Side-chain changes in a minibinder against a rhodanese-like domain

The target was a rhodanese-like domain-containing protein from Nitrospinota: MEHISADELHNRIATLSPEDLILDVRSPSEFNEGHIEGAQNTPHEEVTGEADSLKSHKTVYVHCKMGGRAKIAAEALQGAGLENIVCVSDGGMQRWIDMDWPVVK

The starting design was a 69-residue helical minibinder: QSEREEIRREVVSFMELFRLYRRRRGLEGEPPTREDYLILYDLLASYSDEERRIAIEILRREYGIPIRQ

A model of the two together, with the target as the first chain:
């Protein structure tokens, strides 16, 4: 499974295809306070229930606040048979906010 | 009462995934690593101050994981 930083995710954003998915595994409350435009929210404890639908995407970029929950969620999804995962394991929305990168509500 | 039980269910669900994560890395039965604490801090960041106190108590009492506030 590929691991990238929040900075690398940001560098890739302009070149992602419509078939790629940014998966935000934070709580709904955190998501509603600000998230990456177009991201889907599935809290980390619920991700294995979404494994089948997530297979339909080209690449699923799993991220959270600082990388911890993203690692747990990505590992659980891989154990459920997902192969198209990129784990944002170093940084996340905290880095996004610190860098003043675009967020939506 | 029911808020505490909801938080407990969330922590227990997380800990099941966390245990599997650690087992795949050969860490089962070992104390939490620095990396493991960073993962736990990421989870705790999802809670309000009151909810976080409850989650920390559960981690300490039921899993033997001391968390600094």
């Amino acid at each position: 499974m590929e691991h990238i930083s929040a900075d690398e995710l940001h560098n890739r954003i302009a070149t992602l295809s419509p078939e790629d998915l940014i998966l935000d595994v934070r709580s709904p409350s955190e998501f509603n306070e600000g998230h990456i435009e177009g991201a889907q929210n599935t809290p980390h404890e619920e991700v294995t229930g979404e494994a089948d639908s997530l297979k339909s995407h080209k690449t699923v970029y799993v991220h959270c606040k600082m990388g911890g929950r993203a690692k747990i969620a990505a590992e659980a999804l891989q154990g459920a048979g997902l192969e198209n995962i990129v784990c944002v394991s170093d940084g996340g929305m905290q880095r996004w906010i610190d860098m003043d990168w675009p967020v939506v509500k | 009462q029911s808020e505490r039980e909801e938080i407990r269910r969330e922590v227990v669900s997380f800990m099941e995934l966390f245990r599997l994560y650690r087992r795949r890395r050969g860490l089962e039965g070992e104390p939490p690593t620095r990396e493991d604490y960073l993962i736990l801090y990421d989870l705790l960041a999802s809670y309000s101050d009151e909810e976080r106190r409850i989650a920390i108590e559960i981690l300490r009492r039921e899993y033997g994981i001391p968390i600094r506030q």

The target site comprised a loop (C64 to G67), the following helix (G68 to G79), and nearby S27, E30, H44 and E45. Binder helix 1 placed F14, L17, F18 and Y21 against target I72, and paired R24 and R25 with target E75. Helix 2 laid I39 on the same target helix and set D42 at its start.

Every structure and binding outcome here came from prediction, and nothing was measured. Each round altered the incumbent, the best design so far, and was judged against it.

1. Changing Y to F at position 21 and R to E at position 25, both in helix 1, decreased predicted affinity. Without its hydroxyl, the ring still met target I72 and E75 but no longer K71. Binder E25 replaced a salt bridge to target E75 with a like charge, a plausible source of repulsion. The loss came despite new packing of binder L17 against target H44.

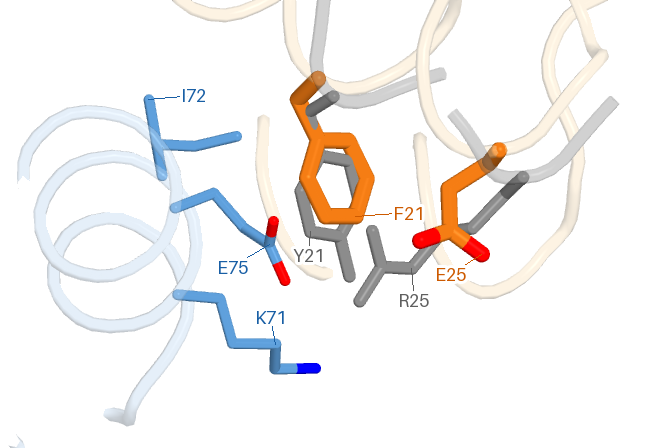
Y to F at position 21 and R to E at position 25, with old side chains gray, new ones orange, and target K71, I72 and E75 blue. Each close-up shows one of several predicted models, with close polar atoms joined by dashes; a bond that most other predictions lack is treated as absent in the text.

2. With Y to N at position 21 and I to V at position 39, predicted affinity decreased. Both original residues had rested on target K71 and I72, so smaller side chains may have left that surface poorly covered. The variant could not be placed reliably, leaving its contacts unknown.

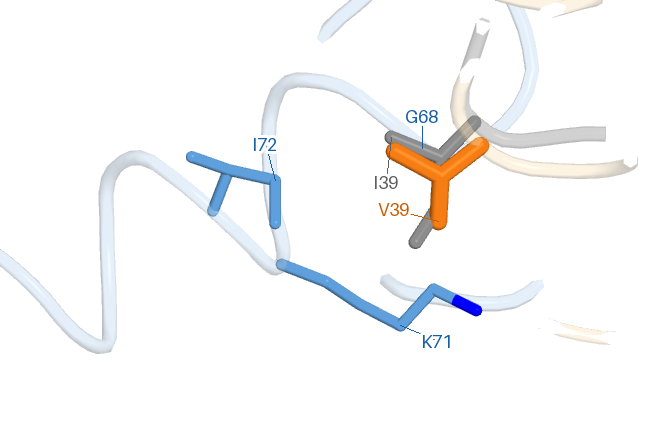
I to V at position 39, beside target G68, K71 and I72.

3. Changing D to G at position 42 and L to M at position 43, in helix 2, decreased predicted affinity sharply. Binder D42 had hydrogen-bonded to the target backbone from M66 to G68 and formed a salt bridge with R69, whereas L43 had only grazed the site. A carboxylate suits the exposed amides at the start of a helix, and glycine offers no substitute, although no dependable complex emerged to test this explanation.

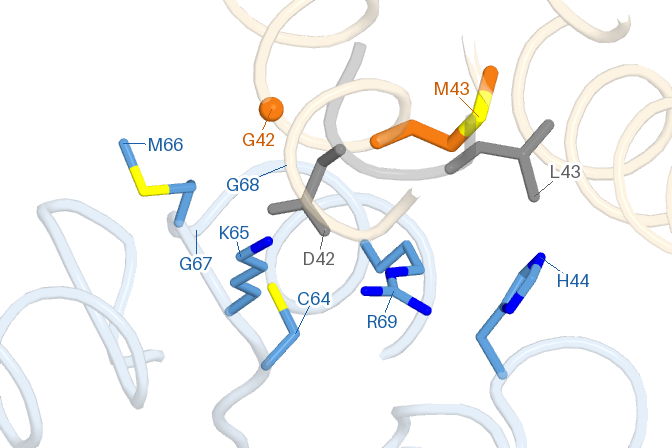
D to G at position 42 and L to M at position 43, with target H44 and C64 to R69.

4. R to W at position 25 and A to T at position 45 left predicted affinity about the same, and the incumbent stayed. Tryptophan gave up the salt bridge to target E75, while threonine lay against target K65 as alanine had. That bridge therefore seemed dispensable, unless the changes offset each other.

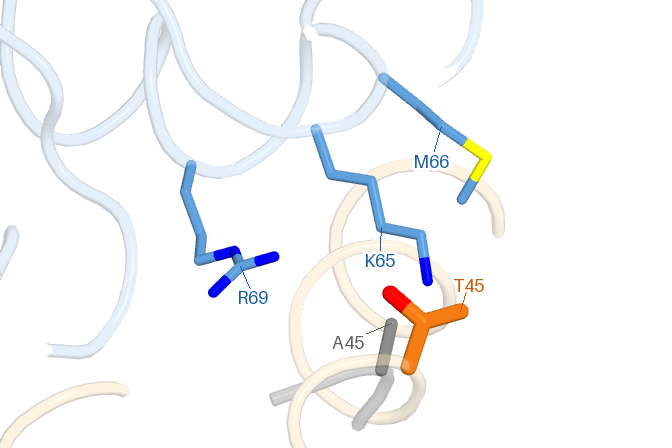
A to T at position 45, near target K65, M66 and R69.

5. After R to I at position 24 and L to M at position 43, predicted affinity decreased. Binder R24 had held target E75 through a salt bridge and a hydrogen bond to its backbone, neither of which an isoleucine side chain can form. Methionine gained packing against target R69, apparently without making up the difference.

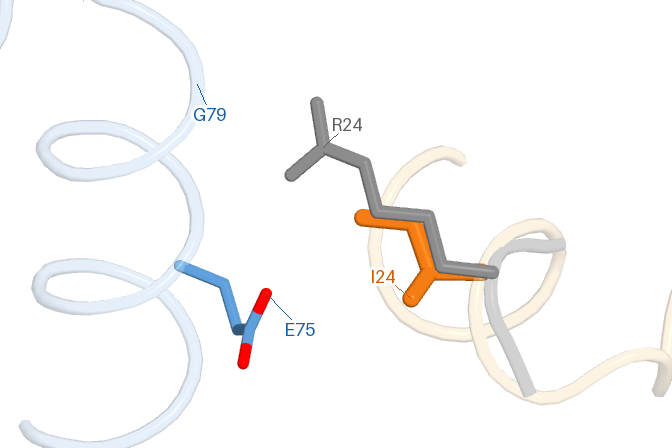
R to I at position 24, near target E75 and G79.

6. A to R at position 45 and S to L at position 46 produced a large decrease in predicted affinity. Binder A45 had sat against target K65, and S46 had skimmed target S27, E30 and R69. Arginine may have been repelled by the lysine, and leucine may have crowded a polar patch, but the new arrangement was too uncertain to tell.

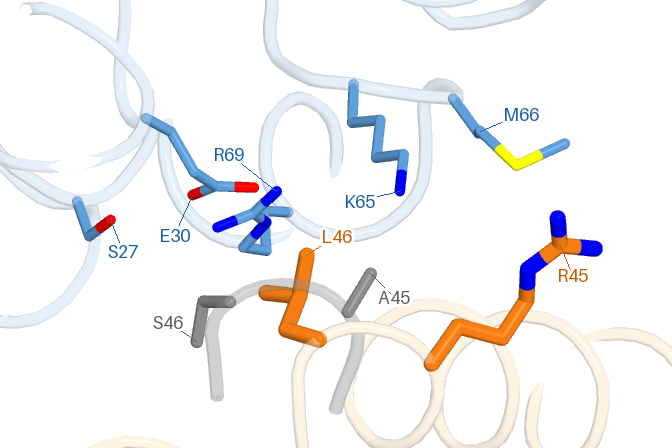
A to R at position 45 and S to L at position 46, with target S27, E30, K65 and R69.

7. When R to L at position 24 accompanied I to L at position 39, predicted affinity decreased steeply, and no trustworthy placement was found. The first change removed the charge that had paired with target E75. The second kept a hydrophobe but moved its branch point, perhaps spoiling the fit against target G68, K71 and I72.

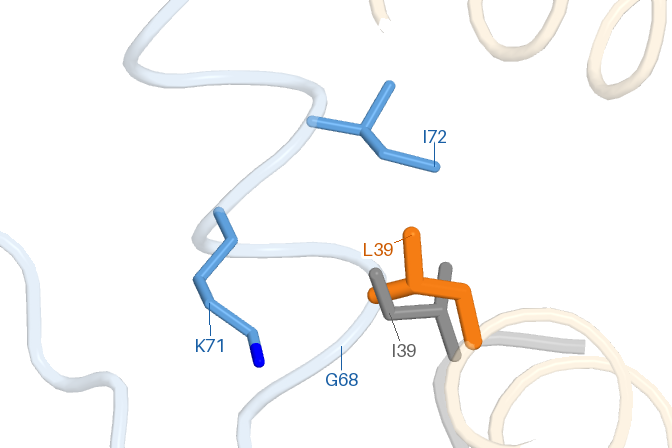
I to L at position 39, beside target G68, K71 and I72.

8. Changing E to R at position 10 and D to P at position 42 decreased predicted affinity. Arginine removed a like-charge pairing between helix 1 and target E45 but scarcely reached that residue. Proline, which tends to distort helices, retained only the packing on target M66 from aspartate's network. Binder L17 gained contact with target E45, while F14 and A45 lost their packing on target I72 and K65, respectively.

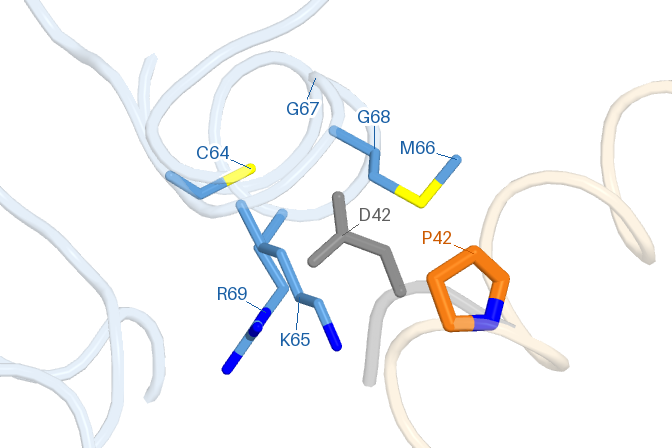
D to P at position 42, with target C64 to R69.

9. With I to Q at position 39 and S to Y at position 46, predicted affinity decreased greatly. Glutamine put a polar amide where isoleucine had covered target G68, K71 and I72, and tyrosine added bulk near target S27, E30 and R69. Either could have been disruptive, and the binding geometry remained unresolved.

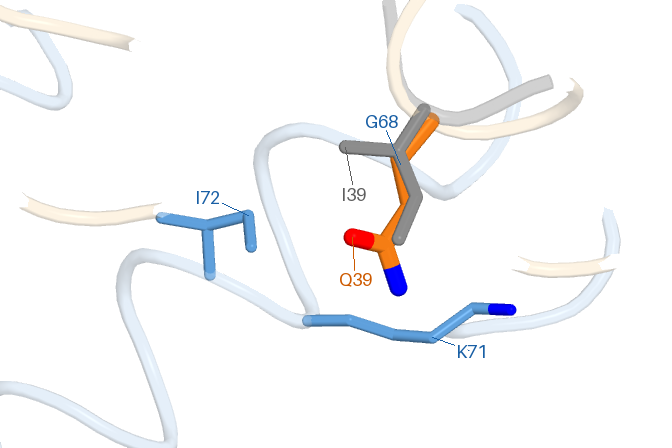
I to Q at position 39, beside target G68, K71 and I72.

10. I to L at position 39 and Y to L at position 41 decreased predicted affinity and left the binder's placement uncertain. Binder Y41 had only brushed target M66, whereas I39 had been seated on the target helix. Together with round 7, this suggested that shape mattered at position 39, though neither round isolated it.

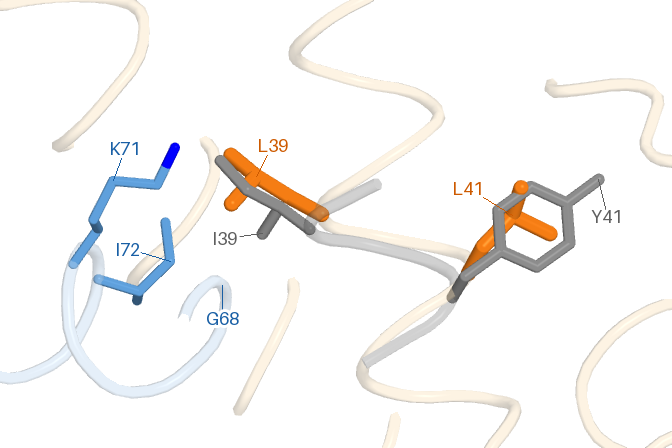
I to L at position 39 and Y to L at position 41, with target G68, K71 and I72.

11. After R to L at position 25 and D to K at position 42, predicted affinity was essentially unchanged, and neither change was kept. Binder L25 made no lasting contact, and R24 also lost its salt bridge to target E75. Lysine exchanged aspartate's network for packing on target G67 and a hydrogen bond to the backbone of S89. Binder F14 newly reached target G68 and R69, and L17 reached target H44, so a shifted binding mode may have compensated.

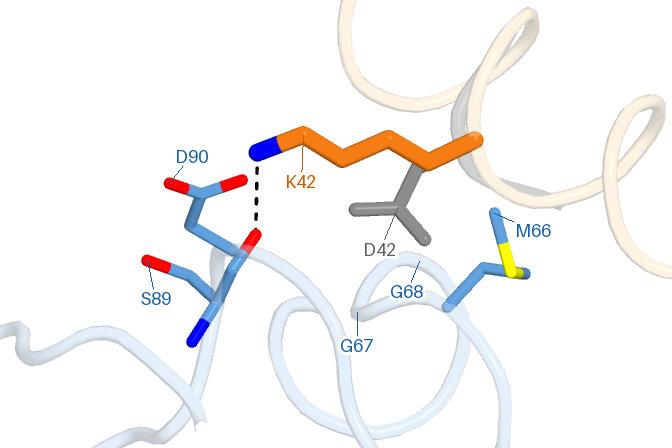
D to K at position 42, with the old binder overlaid on the new pose near target M66, G67, G68, S89 and D90.

12. Changing F to V at position 14 and E to W at position 35 decreased predicted affinity sharply. The binder lost both the helix 1 ring that had covered target H44 and I72 and the helix 2 acid that had paired with target K71. No reliable complex was obtained, and the two effects could not be separated.

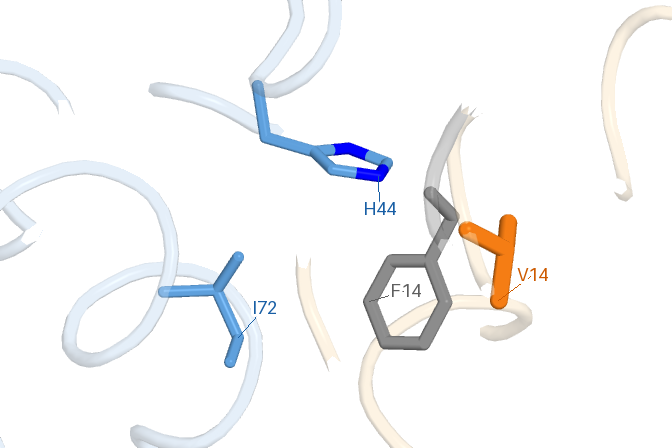
F to V at position 14, with the variant overlaid on the earlier pose beside target H44 and I72.

13. With L to F at position 20 and E to D at position 35, predicted affinity increased greatly, and the variant became the incumbent. Binder L20 had made no consistent contact, but the larger ring reached from helix 1 to target E75, A76 and G79, where the small alanine and glycine plausibly left it room. The shorter D35 preserved the salt bridge to target K71. Elsewhere in the binder, L17 gained target H44, E10 no longer lay close to target E45, and F18 loosened from target I72. Neither change was tested alone.

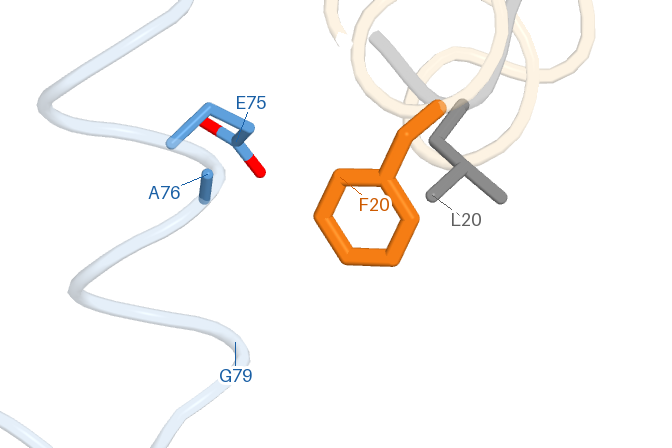
L to F at position 20, beside target E75, A76 and G79.

14. E to L at position 3 and L to F at position 43 increased predicted affinity, and both were carried forward. Position 3 had no stable target contact before or after. Where leucine had grazed target H44 and R69, phenylalanine packed against both. Aromatic rings associate well with histidine and arginine, which offered a possible explanation without excluding an indirect effect of binder L3.

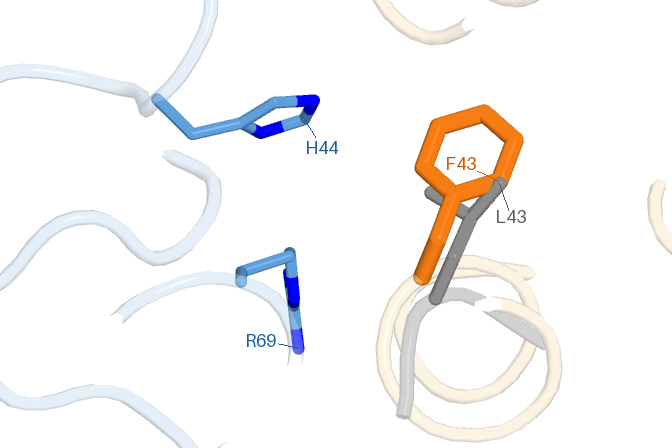
L to F at position 43, beside target H44 and R69.

15. S to A at position 46 and E to D at position 62 made little difference to predicted affinity, so the incumbent remained. Alanine, like serine, only skimmed target S27, E30 and R69, suggesting that the hydroxyl contributed little. Position 62, in helix 3, did not engage the target with either acid.

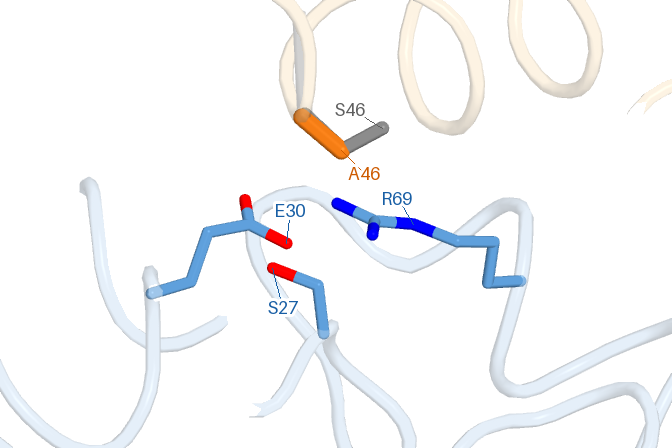
S to A at position 46, near target S27, E30 and R69.

16. Following I to L at position 39 and D to Y at position 42, predicted affinity decreased steeply. The incumbent's I39 and D42 had both lain against target G68, with D42 bonded to the backbone of G68 and R69 and to the R69 side chain. Bulky, neutral tyrosine probably could not reproduce this, but the variant had no credible placement, and leucine at position 39 had accompanied losses before.

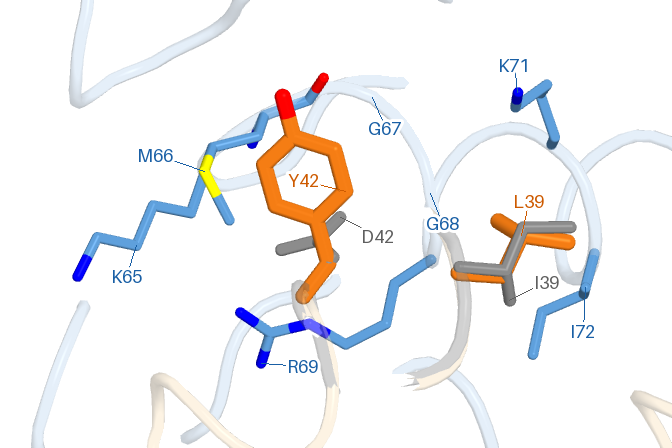
I to L at position 39 and D to Y at position 42, with the variant overlaid on the earlier pose near target K65 to R69, K71 and I72.

17. Changing F to L at position 18 and F to N at position 43 brought a large decrease in predicted affinity. Position 18 touched target I72 only lightly either way. Asparagine still met target R69 but traded packing on H44 for a hydrogen bond, while binder L17 lost target A76. The polar bond may have been a poor replacement for the ring, although a contribution from position 18 could not be excluded.

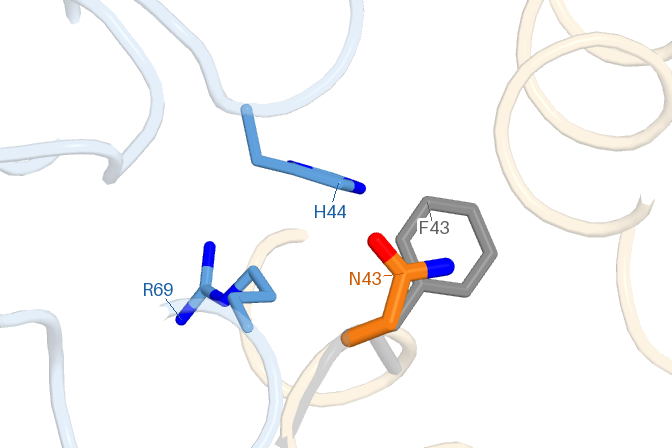
F to N at position 43, beside target H44 and R69.

The best design came from round 14, carrying L3, F20, D35 and F43, with a confidently modelled interface and far higher predicted affinity than the start: QSLREEIRREVVSFMELFRFYRRRRGLEGEPPTRDDYLILYDFLASYSDEERRIAIEILRREYGIPIRQ

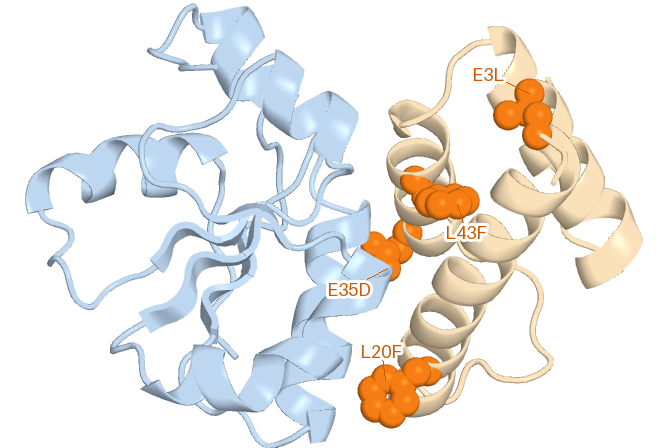
The final complex, with the target pale blue, the binder pale orange, and side chains that differ from the start as orange spheres.

Although paired changes limited conclusions about single residues, the predictions favored broad hydrophobic cover of the target helix. Binder F14, L17, Y21 and I39 gathered around target I72, an aromatic at position 20 extended to target A76 and G79, and another at position 43 met target H44 and R69. They also favored complementary polar groups: binder R24 at target E75, an acid at position 35 for target K71, and D42 at the start of the target helix, where lysine was tolerated only with rearranged contacts.

Binder position 25 accepted uncharged replacements, and positions 45 and 46 accepted small ones. The predictions disfavored designs with an acid at position 25 facing target E75, bulky residues at 45 or 46, any tested substitute for I39 or R24, or smaller side chains in place of the rings at 14, 21 and 43.